The target is a JAB domain-containing protein from Bacilli, possibly just one domain of it. The site combines a helix near its N-terminus, a strand running into a loop, and part of a later helix.

Target sequence: MNIEIKSEVIYVLKNLYKDSLPKETGGILFGYYSDDLTLAYITDIYYNIEDSKKAYRSFIRGKKGFKQYSKKMWREKKYYLGEWHTHPNSLPYMSIQDKNQMFEIQKSKKMKCPEPILLIIGEKDGYILLSTQIFLDSNIISKQKFI

The binder is a nanobody, starting from: QVQLVESGGGLVQAGDSLRLSCAASGRTSSISLMGWFRQALGKEREFVAVIWGGIGSTYYTDSVKGRFTISRDNAKNTVYLQMNSLKPEDTAVYYCARRDLRGLGLLSDPDGYQYWGQGTQVTVSS

A model of the two together, with the target as the first chain:
């Protein structure tokens, strides 16, 4: 499965990364899959959730407003696809904590997202680097792109 | 309360330039975005451009890229839209809008903006 990200989403992520420095920030990914399930389209994000906890090396995503925003997305035939967060001044490598969080989401019958995506924004040599991880059964497919 | 006042609209010919201004008054948050939307007769309000507060980075809808430039003067609390190479399809009421960066989706979604100006008419004749 490949991932495509709407250019406006990339713009917002870059600015949220810069604006939150030196603290982590994050949120939720929304979009849809191609009919043959070979492609995931990330078309929308939810961010700056009021009850989130931001720190220099951690981010705990809040839940405030999520149900209302999810209903709006659902009316547009857009669904929960996964999570995103930033690694300030660091490579966008997935931590063990990140990995365990995504496995819990994958198992959740409530989330109904068996192939969740983790998107991390970080840096390499002063350039913003974006990584994506797709969780497929017990496998993780990772890709990186400078943005 | 925040008030936004647009100015600089008018009737021009295709190929002309026009500069819109949006003066903001009242209490503002430290992190916010200012942008421009437009609404042509019989159509829905559409996103034109936005400038990210603090960082100053800009984002444009595809149909205006290379022709329009959004800018900001923080001392005057004013945002500008320089519109070059105007076309008849640019004819619309142009609205200035402001949003706080809180729990919201895309910047092109008008539902995410809390404050709106009254609008200024731009008419481009062929």
């Amino acid at each position: 499965m490949n991932i495509e990200i709407k250019s406006e989403v990339i713009y917002v992520l870059k600015n949220l990364y810069k604006d939150s420095l030196p603290k982590e920030t994050g949120g939720i990914l929304f979009g849809y899959y191609s009919d043959d399930l070979t492609l995931a389209y990330i078309t929308d994000i939810y961010y700056n959730i009021e009850d989130s906890k931001k720190a220099y090396r951690s981010f705990i995503r809040g839940k405030k407003g999520f149900k209302q925003y999810s209903k709006k997305m659902w009316r547009e035939k857009k669904y929960y696809l996964g999570e995103w967060h930033t690694h300030p001044n660091s490579l966008p490598y997935m931590s063990i904590q990140d990995k365990n969080q995504m496995f819990e989401i994958q198992k959740s019958k409530k989330m109904k997202c068996p192939e969740p995506i983790l998107l991390i924004i970080g840096e390499k040599d002063g350039y913003i680097l974006l990584s994506t991880q797709i969780f497929l059964d017990s496998n993780i497919i990772s890709k990186q792109k400078f943005i | 309360q925040v008030q936004l006042v647009e100015s600089g609209g008018g009737l021009v010919q295709a190929g002309d330039s026009l500069r819109l201004s949006c003066a903001a008054s009242g209490r503002t948050s430290s992190i916010s975005l200012m942008g421009w939307f437009r609404q042509a007769l019989g159509k829905e309000r559409e996103f034109v451009a936005v400038i990210w507060g603090g960082i100053g980075s800009t984002y444009y809808t595809d149909s205006v890229k290379g022709r329009f430039t959004i800018s900001r003067d923080n001392a005057k609390n004013t945002v500008y839209l320089q519109m070059n190479s105007l076309k008849p399809e640019d004819t619309a009421v142009y609205y200035c809008a402001r949003r706080d960066l809180r729990g919201l989706g895309l910047l092109s979604d008008p539902d995410g903006y809390q404050y709106w100006g009254q609008g200024t008419q731009v008419t481009v004749s062929s």

Residues are numbered sequentially along each chain, not by an antibody scheme. All structures and binding changes here are predictions, not measurements. Each trial mutates the template, meaning the best design so far. Initially, the binder's CDR2 lies along the target helix bearing Y11 and N15, while CDR3 reaches the target's E8, D44, Y47, N48 and K72.

Trial 1 makes S108->N in CDR3, and the consequence for complex formation is a large predicted loss. The serine hydrogen-bonds to the target's E8 through both side chain and backbone. The variant cannot be placed reliably, so we can only infer that the longer amide fits poorly where a small hydroxyl sat.

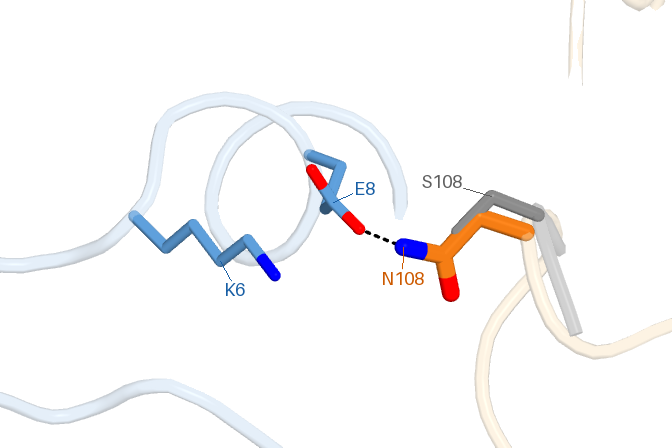
S108->N near the target's K6 and E8, with the old side chain gray, the new one orange and target residues blue. Throughout, dashed lines are the polar contacts of just the one model drawn; a bond that most other predictions lack is treated as absent in the text.

With R99->Y and D111->K in CDR3, trial 2 has weaker predicted binding than the template. Position 99 gives up its hydrogen bond to the target's Y47, and position 111 loses its salt bridge to the target's K72. Reversing a charge near a lysine is a plausible cost, but the mutations are not separated.

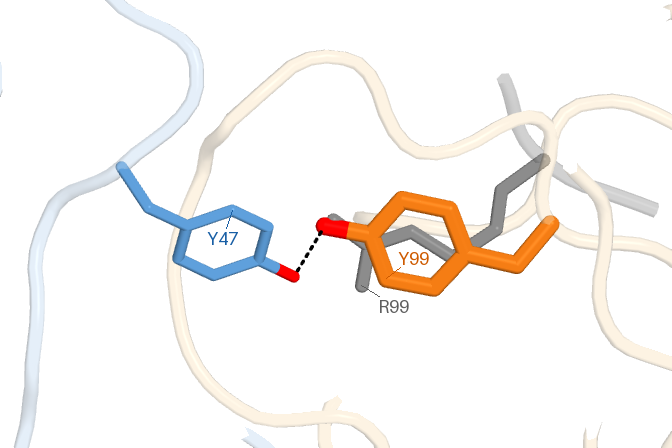
R99->Y beside the target's Y47.

In trial 3, the predicted effect of Y59->V in CDR2 is strongly detrimental. The tyrosine rests against the target's E8 and Y11 and hydrogen-bonds to S7 and the E8 backbone. No dependable pose emerges with valine, which is probably too short to cover this stretch of helix.

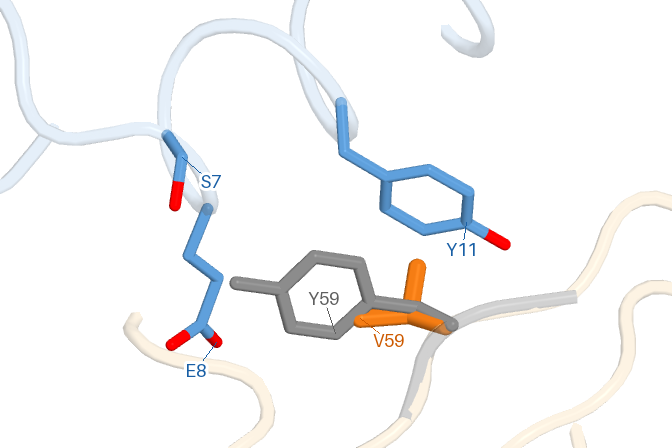
Y59->V, laid onto the earlier design's pose, with the target's S7, E8 and Y11.

Trial 4 makes R99->K alone, with no real difference in predicted binding. Lysine keeps the charge but only grazes the target's Y47, suggesting that the arginine's hydrogen bond is dispensable. The template stays unchanged.

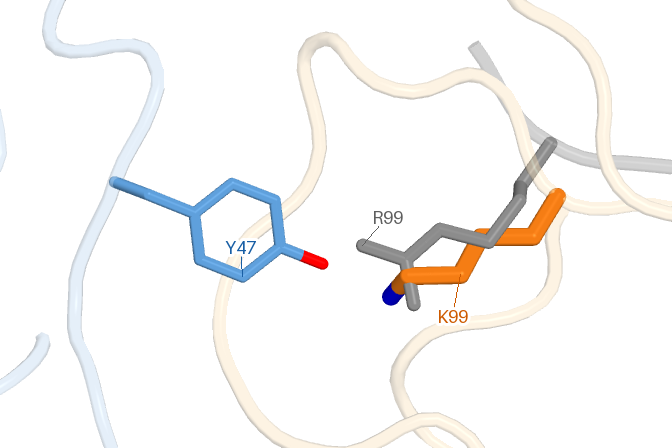
R99->K beside the target's Y47.

With L101->I in CDR3, trial 5 is predicted to bind about as well as the template, which is retained. The backbone hydrogen bond from position 101 to the target's N48 disappears, while the binder's W52 gains contact with the target's D19. These shifts may offset each other, or both may matter little.

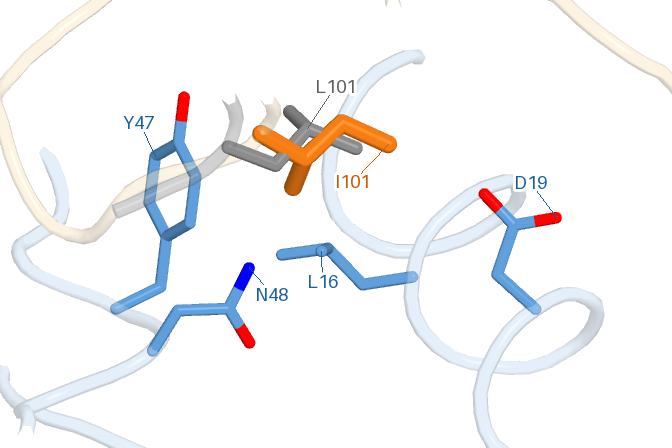
L101->I with the target's L16, D19, Y47 and N48.

In trial 6, the predicted effect of R102->E and L106->E, both in CDR3, is very unfavorable. E102 hydrogen-bonds to the target's Y46. E106, replacing a leucine that lay against the target's E8 and D44, forms salt bridges to K6 and K78 but also brings its negative charge close to D44. Elsewhere, the loop loses hydrogen bonds to the target's Y47 and N48. Repulsion and a disturbed loop may outweigh the new salt bridges, though neither mutation can be blamed alone.

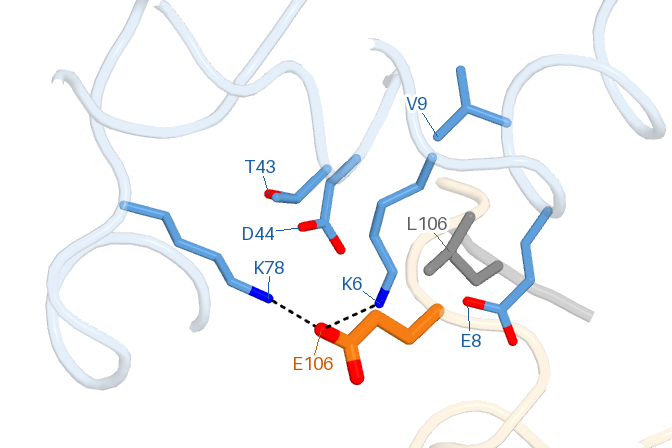
L106->E among the target's K6, E8, D44 and K78.

Trial 7 pairs L104->Y with G105->M in CDR3, and the predicted consequence is no appreciable change. The leucine made only glancing contact, whereas tyrosine settles against the target's Y69 and K72. Methionine, however, merely brushes the target, and the glycine's backbone hydrogen bond to Y47 is gone. A gain may be cancelling a loss, and neither mutation is kept.

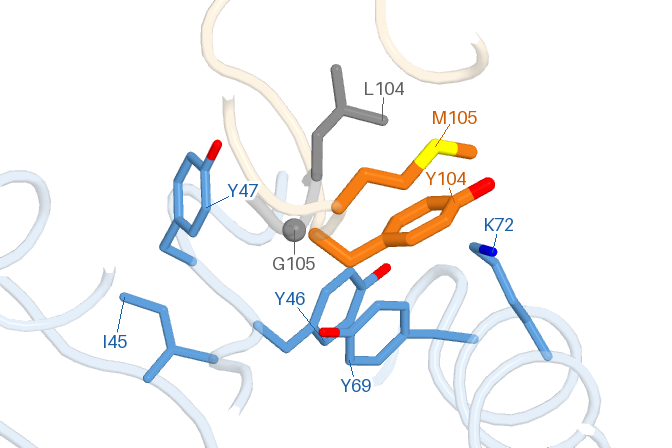
L104->Y and G105->M with the target's Y46, Y47, Y69 and K72.

With Y59->H in place, trial 8 shows weaker predicted binding than the template. Histidine still touches the target's E8 and Y11, but the hydrogen bonds to S7 and the E8 backbone are absent. Its smaller, more polar ring may cover the helix less well than tyrosine, though better than valine.

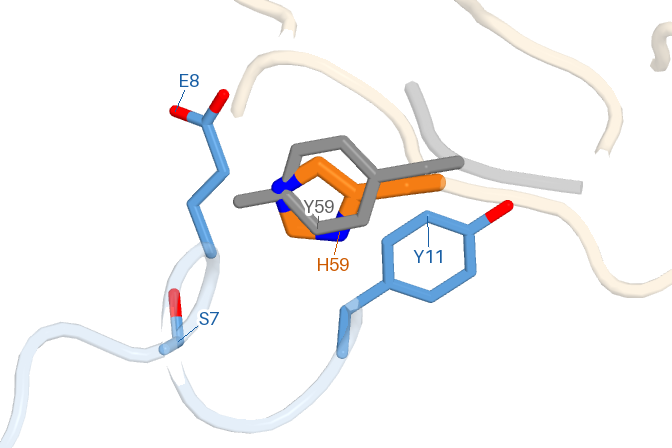
Y59->H beside the target's S7, E8 and Y11.

In trial 9, the predicted effect of W52->T in CDR2 with L104->I in CDR3 is severely detrimental. The tryptophan spans the target's Y11, N15 and L16, a surface that threonine could hardly cover. That makes it the likelier cause, but the mutations come together and the variant's pose is too uncertain to interpret.

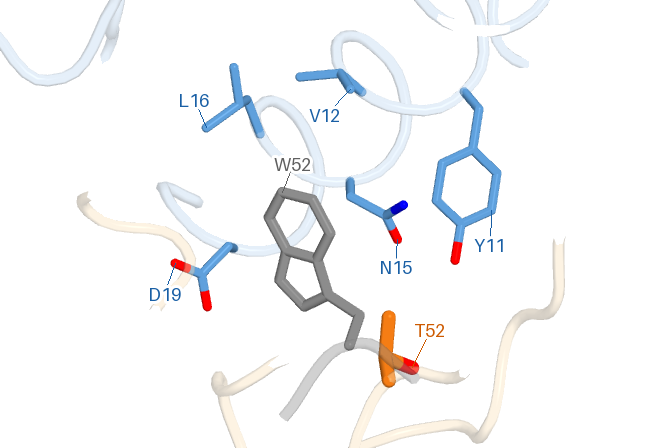
W52->T with the target's Y11, V12, N15, L16 and D19.

Trial 10 makes L106->N, and the consequence for complex formation is a predicted gain. Where leucine leaned on the target's acidic E8 and D44, asparagine hydrogen-bonds to D44. A neutral amide plausibly suits this spot because it can donate to a carboxylate without the repulsion a glutamate brings. The loop's other contacts shift too: R99 and G105 lose their hydrogen bonds to the target's Y47, and L104 meets the target's Y69 and K72. This design becomes the template.

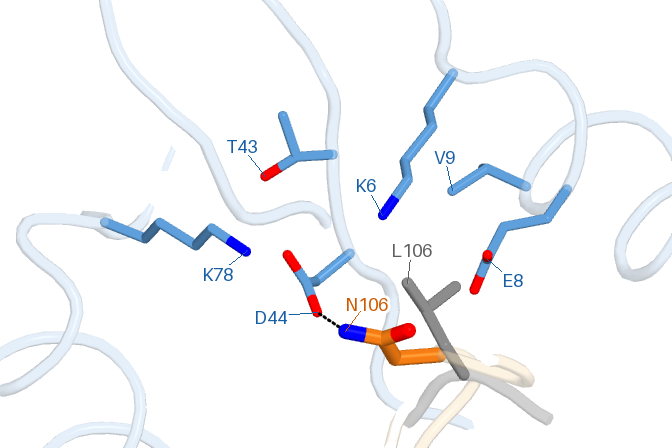
L106->N among the target's K6, E8, D44 and K78.

With G105->L added, trial 11 has stronger predicted binding than the template. In that template the glycine makes a backbone-to-backbone hydrogen bond with the target's I45. Leucine preserves it and adds a side chain against the target's V12, L16 and Y47, apparently filling a hydrophobic patch, although the binder's L101 lets go of N48. Methionine did not settle there in trial 7, perhaps because of its shape or its different neighbors. L105 is carried forward.

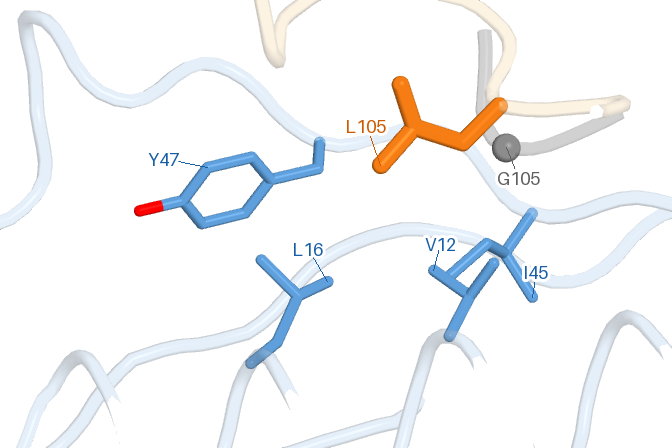
G105->L with the target's V12, L16, I45 and Y47.

In trial 12, the predicted effect of T58->I and Y59->K in CDR2 is strongly unfavorable. The threonine hardly contacts the target, while the tyrosine lies across S7, E8 and Y11. The variant has no trustworthy pose. Removing the ring again is the likely cause, though the isoleucine may contribute.

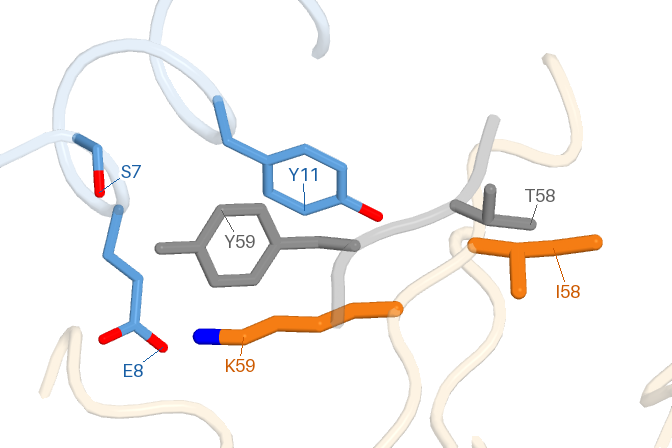
T58->I and Y59->K near the target's S7, E8 and Y11.

Trial 13 combines I55->L in CDR2 with L107->V in CDR3, and the result is a predicted gain. L55 touches the target's N15, K18 and D19, just as isoleucine did. V107 keeps the backbone hydrogen bond to the target's E8 and the contact with E8 and Y11, but no longer reaches V12. The binder's S57 also loses a hydrogen bond to Y11. These contacts do not explain the improvement, and both mutations enter the template together.

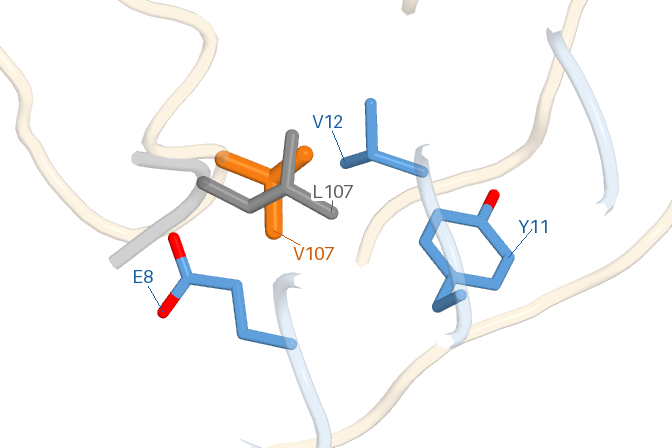
L107->V beside the target's E8, Y11 and V12.

With L33->E in CDR1 and G53->K in CDR2, trial 14 is predicted to bind more weakly than the template. Both original residues sit at the fringe of the interface. E33 gains a hydrogen bond to the target's Y11, while K53 finds no lasting partner, even though the glycine lay near the target's D19. Partly burying a charge or losing glycine's flexibility could be costly, but the contacts leave the cause open.

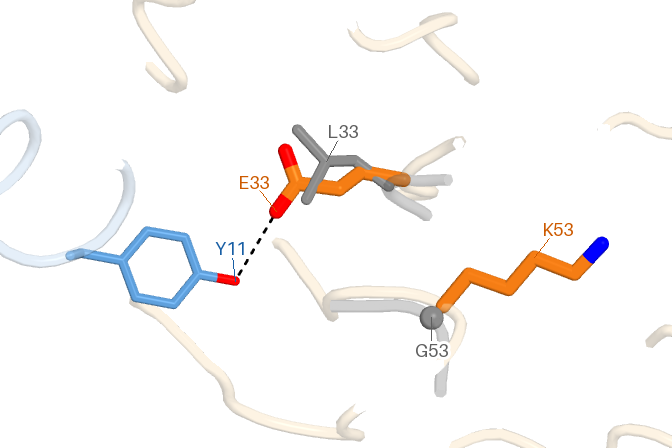
L33->E and G53->K with the target's Y11.

In trial 15, the predicted effect of Y59->F with L104->I is neutral, so neither is adopted. Phenylalanine still covers the target's S7, E8 and Y11 without tyrosine's hydrogen bonds. Isoleucine keeps leucine's contacts with the target's F30, Y46, Y69 and M73, exchanging K72 for D44. Unless the mutations compensate for each other, the large ring at 59 matters more than its hydroxyl, and W52->T looks more clearly responsible for the loss in trial 9.

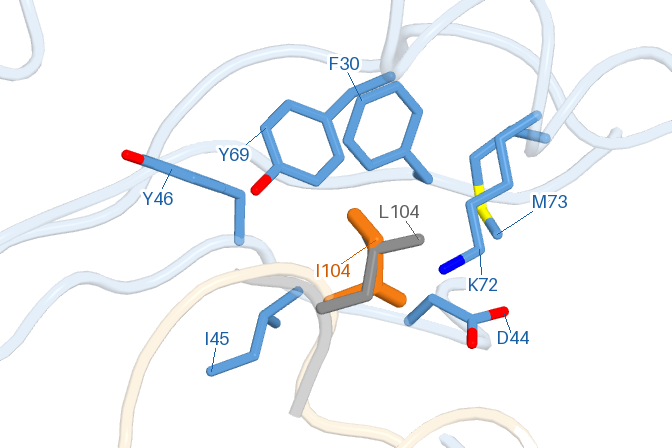
L104->I among the target's F30, D44, Y46, Y69, K72 and M73.

The best design is therefore the one from trial 13, carrying I55->L, G105->L, L106->N and L107->V. It is predicted to bind far better than the start, with a confidently modelled interface.

Final sequence: QVQLVESGGGLVQAGDSLRLSCAASGRTSSISLMGWFRQALGKEREFVAVIWGGLGSTYYTDSVKGRFTISRDNAKNTVYLQMNSLKPEDTAVYYCARRDLRGLLNVSDPDGYQYWGQGTQVTVSS

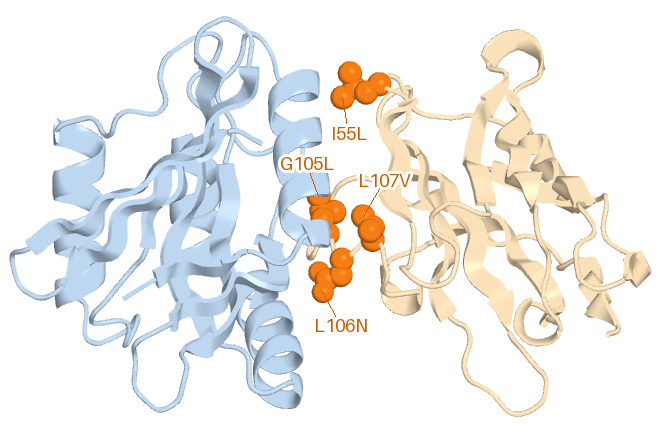
The final complex, with the target pale blue, the binder pale orange and side chains that differ from the start as orange spheres.

For this target, the predictions favor large aromatic side chains along the first helix: the binder's W52 over the target's Y11, N15 and L16, and tyrosine or probably phenylalanine at 59 over S7, E8 and Y11. In CDR3, they favor a hydrophobic residue at 104 against the target's F30, Y46, Y69 and M73, and leucine at 105 against V12, L16 and Y47. The acidic spots suit compact, neutral hydrogen-bond donors, with asparagine at 106 for the target's D44 and serine at 108 for E8. L55 and V107 are supported only as a pair. The binder's R102 and D109 form salt bridges to the target's E50 and K72, though neither is tested alone.

The predictions argue against shrinking the rings at 52 and 59 or replacing S108 with asparagine. With less certainty, because these changes come in pairs, they also discourage an acid beside the target's D44, charge reversals at binder positions 102 and 111, and new charges at 33 and 53.